# A minibinder against a DUF2508 family protein from Lachnospiraceae

Target sequence: MKLFKPSKETDDRYTLLKDDLARTTAELNIAYTNLQNVVEPDLIDYYIYQAKAVQMRYKFLLECVKKIEDSYAKNPL

Starting binder, 81 residues: MAKSKRRSKESIERLLRKLKAVVQAIKSSNLSDEHKVRLLELVLDPYETILDGPPGEEDEELARKGAKSIRGLIRRYERAA

Here is the predicted structure of the unmutated complex.
Amino acid sequence: MKLFKPSKETDDRYTLLKDDLARTTAELNIAYTNLQNVVEPDLIDYYIYQAKAVQMRYKFLLECVKKIEDSYAKNPL
Amino acid sequence: MAKSKRRSKESIERLLRKLKAVVQAIKSSNLSDEHKVRLLELVLDPYETILDGPPGEEDEELARKGAKSIRGLIRRYERAA
């Protein structure tokens, strides 16, 4: 039996996703700083893969946030 | 509520500034053209991700200009073979 309204659960998930997005953005900045400082060509592939993993998470989180924000535009609280 | 949306815009603007700095570092590097292309393709991805998101006047313009510049650089380095 559901005890919460769907909008309450959405607001809680939205808050968690926004926090995750902020942390992942900080990880992106770190990853890009490593790319700026690449001094060994053999490490370029490593840093590219590291950045790609964070970019994929960033993209996923941003899409999740966008879907919730789009639902708010259609059905404002 | 407005705080949450404003923080997202400020975070995206900061990311776009960082990406611009990374592109300049790649341009100025002694890396091979092949490595520069691979790094520029990597950096292009977040611009395209932002452009697929909700429209924002300043964020969309900055992201569009940045993506266009990166695509131009990629074409240039690929032709220098």

The site is mostly helical. Binder helix 1 runs from target K18 past L28, Y32 and Y58 to Q36. Binder helix 2 returns along target I44, I48, Q55 and K59, and the following loop reaches target K66.

All structures and outcomes here are computed, with nothing measured at the bench. Each candidate makes one or more swaps in the baseline, the best binder so far, and replaces it only if predicted to bind better.

## Helix 1 and its neighbours

The first candidate is S11L, at a helix 1 serine that only grazes target T25. Predicted binding improves after this swap, and it enters the baseline. The leucine rests against target A22. An alanine leaves room on a helix surface, and the larger nonpolar side chain probably covers that spot better than serine can.

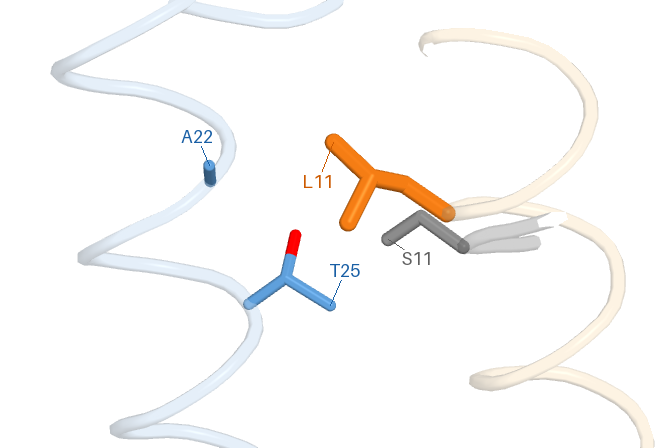
S11L beside target A22 and T25, with the old side chain gray, the new one orange and target residues blue. Each close-up shows one of several predicted models, with close polar atoms joined by dashes; only those that persist from model to model count as bonds in the text.

S4N/R7E changes the start of helix 1, where the serine has no steady partner in this baseline and the arginine brushes target K18. Introducing the pair gives an improvement in modelled binding, and both swaps are kept. Binder N4 still has no partner, but E7 forms a salt bridge with target K18, and binder D52 gains one with target K59. Removing a positive charge beside a lysine plausibly helps, though neither swap is tested alone.

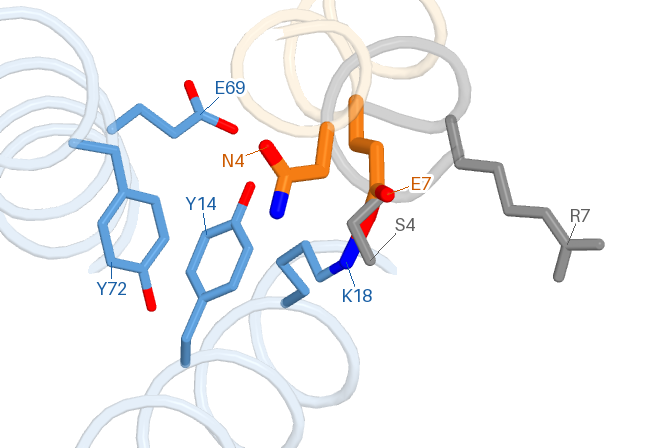
R7E and S4N with target Y14, K18, E69 and Y72.

Next is K18Q/P46F. Binder K18 lies against target N29 and hydrogen-bonds to T33 and Q36, while binder P46, in helix 2, hardly reaches target Y32 and Q55. In silico, the pair should leave affinity about the same, so the baseline stands. The phenylalanine meets target L28, Q55 and Y58, but the glutamine loses the hydrogen bonds, and binder L11 and L15 lose packing. Gains and losses may cancel.

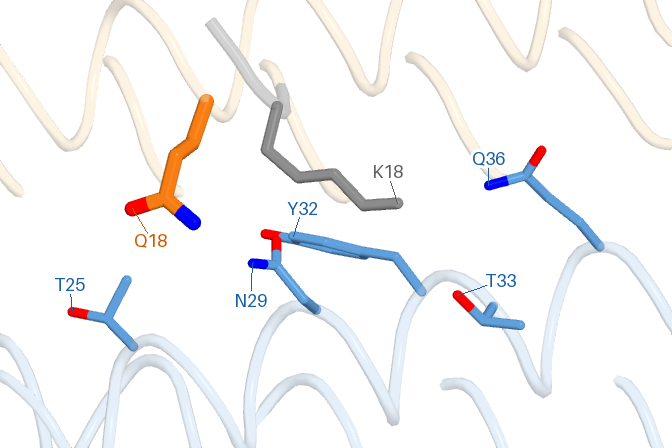
K18Q among target T25, N29, Y32, T33 and Q36.

L15F/L31F enlarges a helix 1 leucine touching target L28 and Y58 and a loop leucine touching target I44. Predicted affinity stays about where it was, and neither swap is kept. The rings add target T25 and V38, respectively, while binder K18 loses its hydrogen bonds. The extra bulk seems to trade one contact for another.

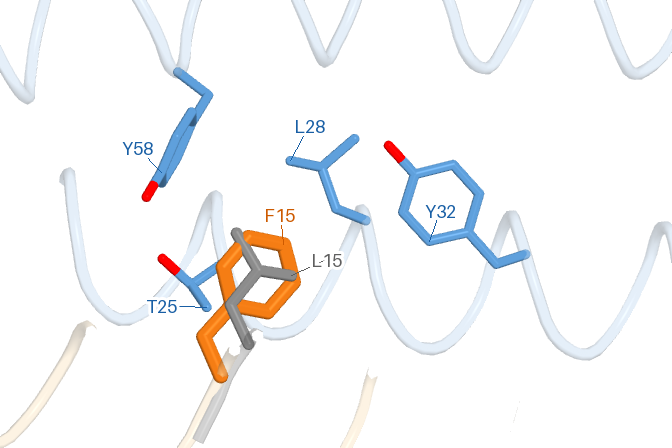
L15F with target T25, L28, Y32 and Y58.

## Helix 2, the loops and the facing helix

V22D/P46D places an aspartate in each helix. The valine sits against target Y32 and Q36, and the proline skims target Y32 and Q55. Under this variant, interaction is predicted to be strongly disfavoured, and it is dropped. No reliable bound arrangement emerges, so there are no new contacts to inspect. Burying negative charges around the tyrosine ring, away from water, is a likely cost.

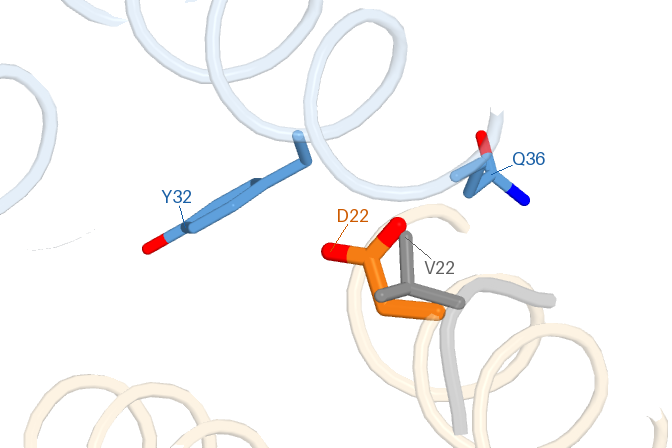
V22D laid onto the earlier design's pose, beside target Y32 and Q36.

L31M/G53A alters the loop leucine on target I44 and a glycine at the end of helix 2 that grazes target K66. Computed binding remains comparable, leaving the baseline unchanged. The alanine settles against target L62 and K66, but the methionine finds no lasting contact. A backbone hydrogen bond to target K66 and the salt bridge to target K59 also disappear, perhaps offsetting the new packing.

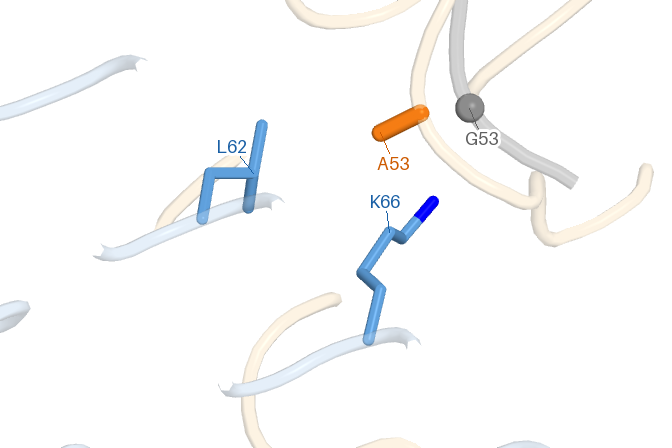
G53A next to target L62 and K66.

P46Q/T49I/P54A replaces the proline near target Y32 and Q55, a helix 2 threonine on target Y58 and K59, and a loop proline on target K66. The result is better predicted binding, and all three carry forward. Binder Q46 hydrogen-bonds to target Y32, the isoleucine adds target Q55, and the alanine has no steady partner. Binder D45 gains a salt bridge to target K52 as binder E7 loses its own. A closer fit along helix 2 may explain the gain, which belongs to the set.

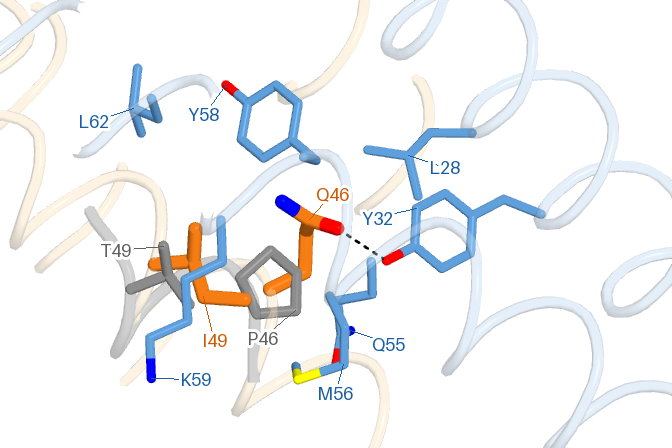
T49I and P46Q with target residues including Y32, Q55, Y58 and K59.

In S8V/P55I, the outgoing helix 1 serine hydrogen-bonds to target K18, and the loop proline makes no consistent contact. In silico, these swaps should raise affinity, and they join the baseline. The valine nestles among target K18, L21 and V65, the isoleucine reaches target E69, and binder N4 now engages target Y14 and T15. Added nonpolar packing at this end probably outweighs the lost hydrogen bond.

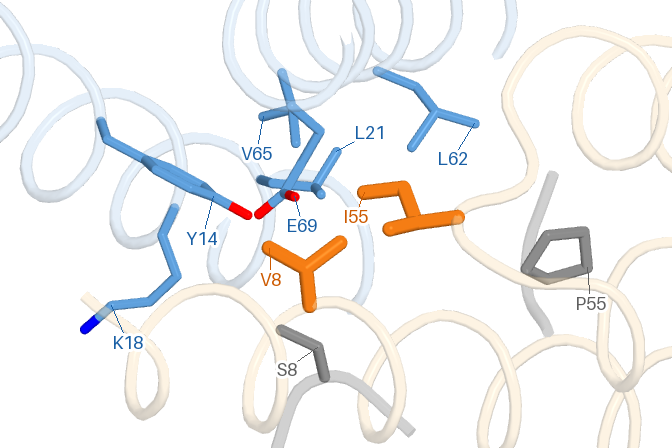
S8V and P55I with target residues including K18, L21, V65 and E69.

K18D/L39D/I49W spans both helices. The lysine contacts target N29, Y32, T33 and Q36, the leucine covers target I48, and the isoleucine lies across target Q55, Y58 and K59. With these swaps, expected affinity falls sharply, and the candidate is discarded. The complex cannot be placed with confidence. Lost hydrogen bonds, a charge against target I48 or crowding by tryptophan could each contribute.

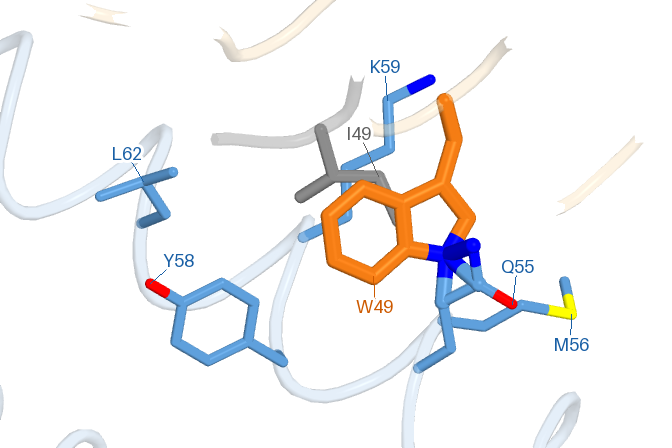
I49W with target Q55, M56, Y58, K59 and L62.

## Around target Y32, E69 and K18

Q46F/I55P replaces the glutamine that hydrogen-bonds to target Y32 and touches Q55, along with the isoleucine on target E69. Modelled interaction is disfavoured under this variant, so the baseline holds. The phenylalanine meets target L28, Q55 and Y58, while the proline scarcely reaches target E69. Binder V8 loses target V65, and binder I49 loses target Y58. The ring may displace its neighbour, but the loop swap could equally be responsible.

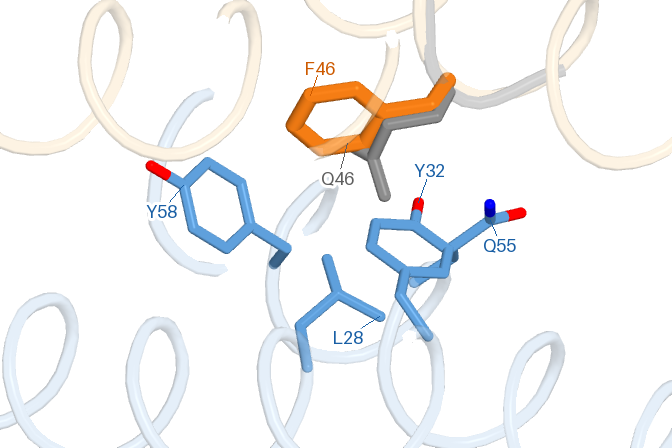
Q46F among target L28, Y32, Q55 and Y58.

K5L changes a lysine early in helix 1 that leans on target E69. Predicted binding remains comparable, and the lysine stays. Leucine makes the same contact, suggesting that a positive charge is dispensable here.

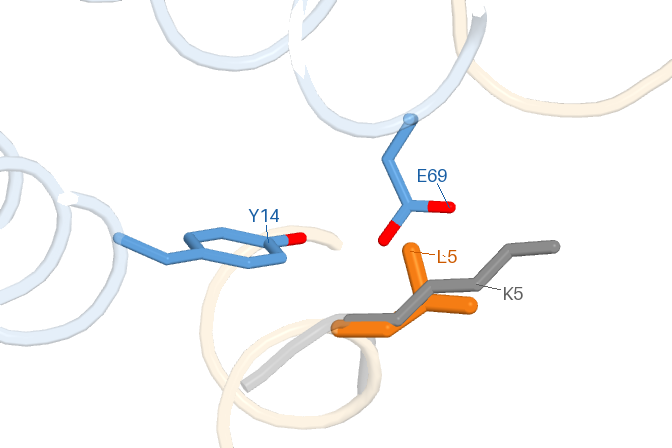
K5L near target Y14 and E69.

E7R/Q46M exchanges the glutamate, salt-bridged to target K18 again in this baseline, and the glutamine on target Y32 and Q55. Introducing both brings a decline in computed binding, and neither is retained. The arginine pairs with target D19, and the methionine contacts target L28, Q55 and Y58. As with phenylalanine at binder position 46, binder I49 loses target Y58. That disturbance, or the return of positive charge near target K18, may account for the decline.

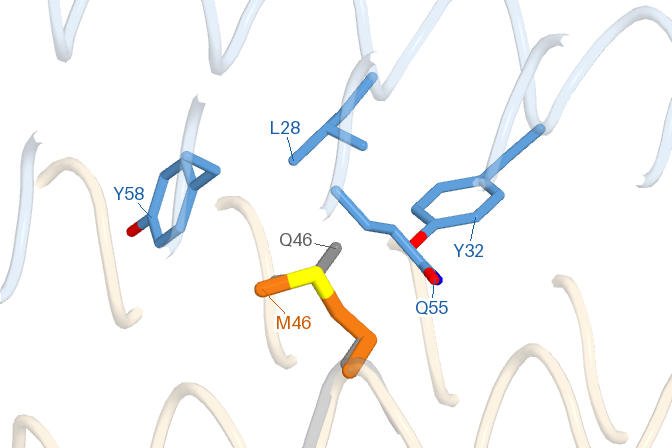
Q46M among target L28, Y32, Q55 and Y58.

## Packing and charge along both helices

L15V/D45E shortens the leucine on target L28, Y32 and Y58 and lengthens the aspartate paired with target K52. In silico, affinity should hardly change, so the baseline is retained. The valine keeps target L28 and Y58, the salt bridge disappears, and binder Q46 lets go of target Y32. Neither polar link appears essential.

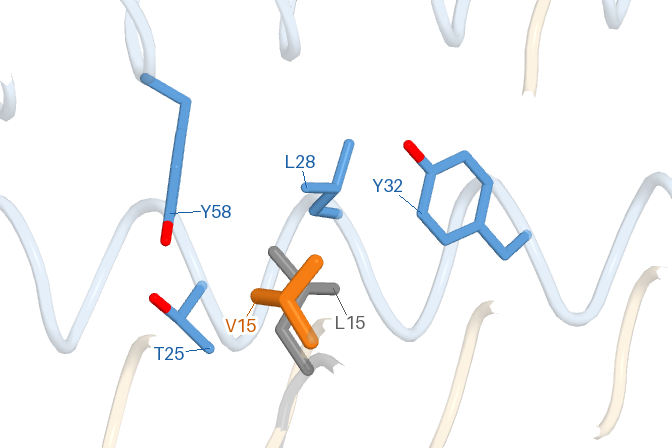
L15V with target T25, L28, Y32 and Y58.

E7I/V22L/L42V replaces the glutamate paired with target K18, the valine on target Y32 and Q36, and a helix 2 leucine among target L35, A51, K52 and Q55. Predicted affinity stays roughly level, and the swaps are set aside. The isoleucine still touches target K18, and binder L22 adds target L35. Binder V42 shifts to target I48 while keeping the backbone hydrogen bond to Q55. Growth on one helix may compensate for shrinkage on the other.

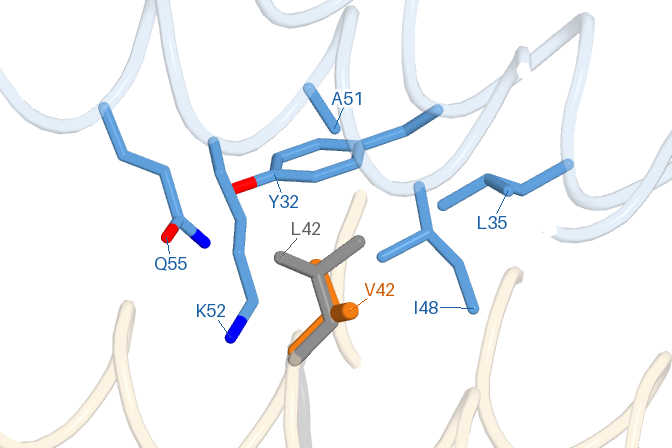
L42V with target Y32, L35, I48, A51, K52 and Q55.

K5A/V22L trims the lysine on target E69 and enlarges the valine on target Y32 and Q36. Interaction is expected to be essentially unaffected, and the baseline stays. The alanine only brushes target Y14 and E69, while the leucine keeps the valine's partners. Binder position 22 seems to accept either aliphatic side chain.

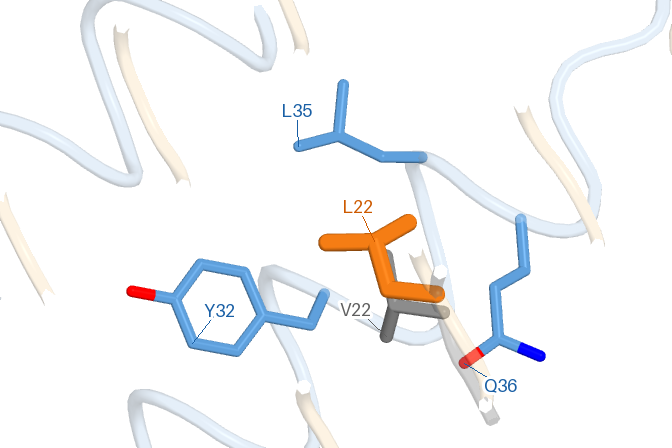
V22L beside target Y32, L35 and Q36.

R38K alters a helix 2 arginine that forms a salt bridge with target D45 and rests on target I48. Modelled binding remains comparable, so arginine is retained. Lysine reproduces both contacts, presumably because it also carries a positive charge on a long aliphatic stem.

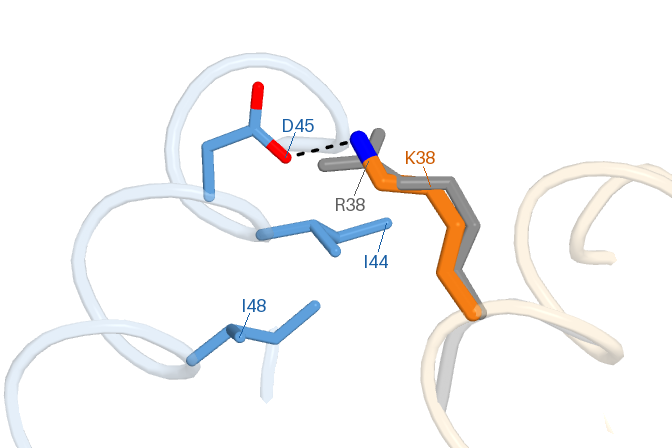
R38K with target I44, D45 and I48.

L15I/I49Y changes the leucine on target L28, Y32 and Y58 and the isoleucine on target Q55, Y58 and K59. The pair brings no clear shift in predicted binding and is not adopted. Binder I15 trades target Y32 for T25. The tyrosine leaves target Y58, adds M56 and hydrogen-bonds to K52, while binder Q46 moves from target Y32 to Y58. These rearrangements appear to balance.

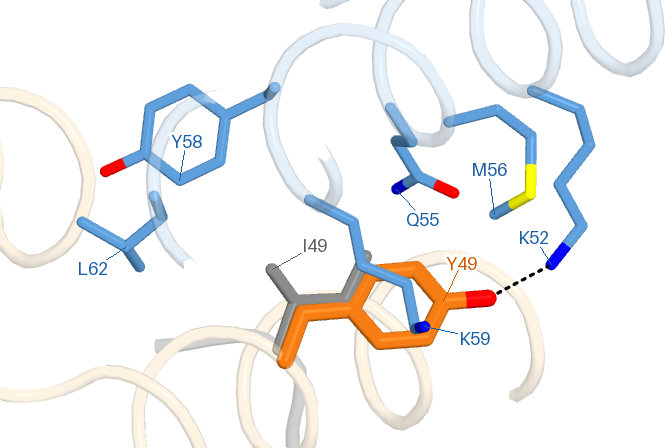
I49Y with target K52, Q55, M56, Y58, K59 and L62.

E7A removes the carboxylate paired with target K18. In silico, this should not appreciably alter affinity, and the baseline stands. The alanine still touches that lysine, and binder K5 gains a salt bridge to target E69. That bridge may compensate, or avoiding arginine at binder position 7 may matter more than having an acid there.

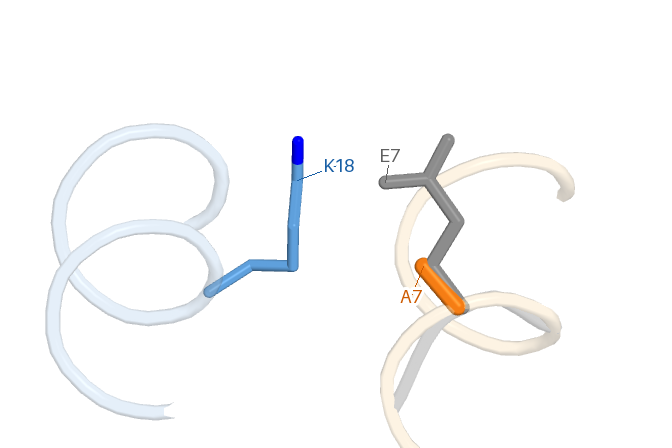
E7A beside target K18.

## The whole interface

The best design carries S4N/R7E/S8V/S11L/P46Q/T49I/P54A/P55I. Its interface is modelled with confidence, and its predicted binding is far better than the starting binder's.

Final sequence: MAKNKREVKELIERLLRKLKAVVQAIKSSNLSDEHKVRLLELVLDQYEIILDGAIGEEDEELARKGAKSIRGLIRRYERAA

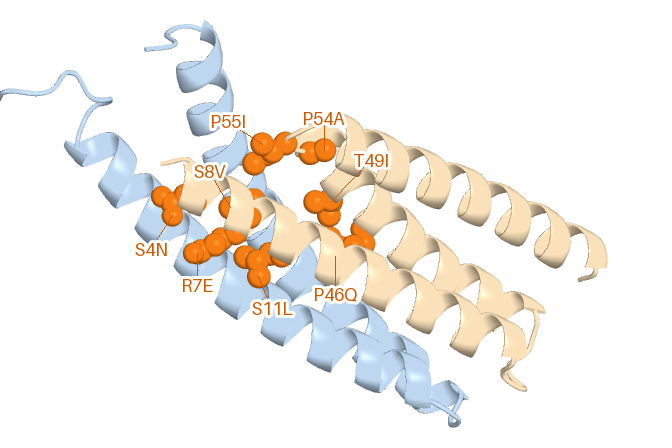
The whole final complex, with the target pale blue, the binder pale orange and side chains that differ from the start as orange spheres.

The predictions favour a nonpolar stripe along helix 1: binder V8 and L11 against target L21, A22 and V65, followed by binder L15, L19 and V22 around target L28, Y32 and Y58. Helix 2 supplies another, with binder L39, L42 and I49 running from target I48 to K59, and binder I55 extends it to target E69. Binder positions 15, 22, 42 and 49 tolerate some change in size, at least in the combinations tried.

Among the polar positions, the predictions favour glutamine at binder position 46 and accept either arginine or lysine at 38, opposite target D45. Binder positions 5 and 7 need no charge. The choices to avoid, all seen only alongside other swaps, are aspartates at binder positions 18, 22, 39 and 46, phenylalanine or methionine in place of Q46, and possibly arginine at 7, tryptophan at 49 and proline at 55.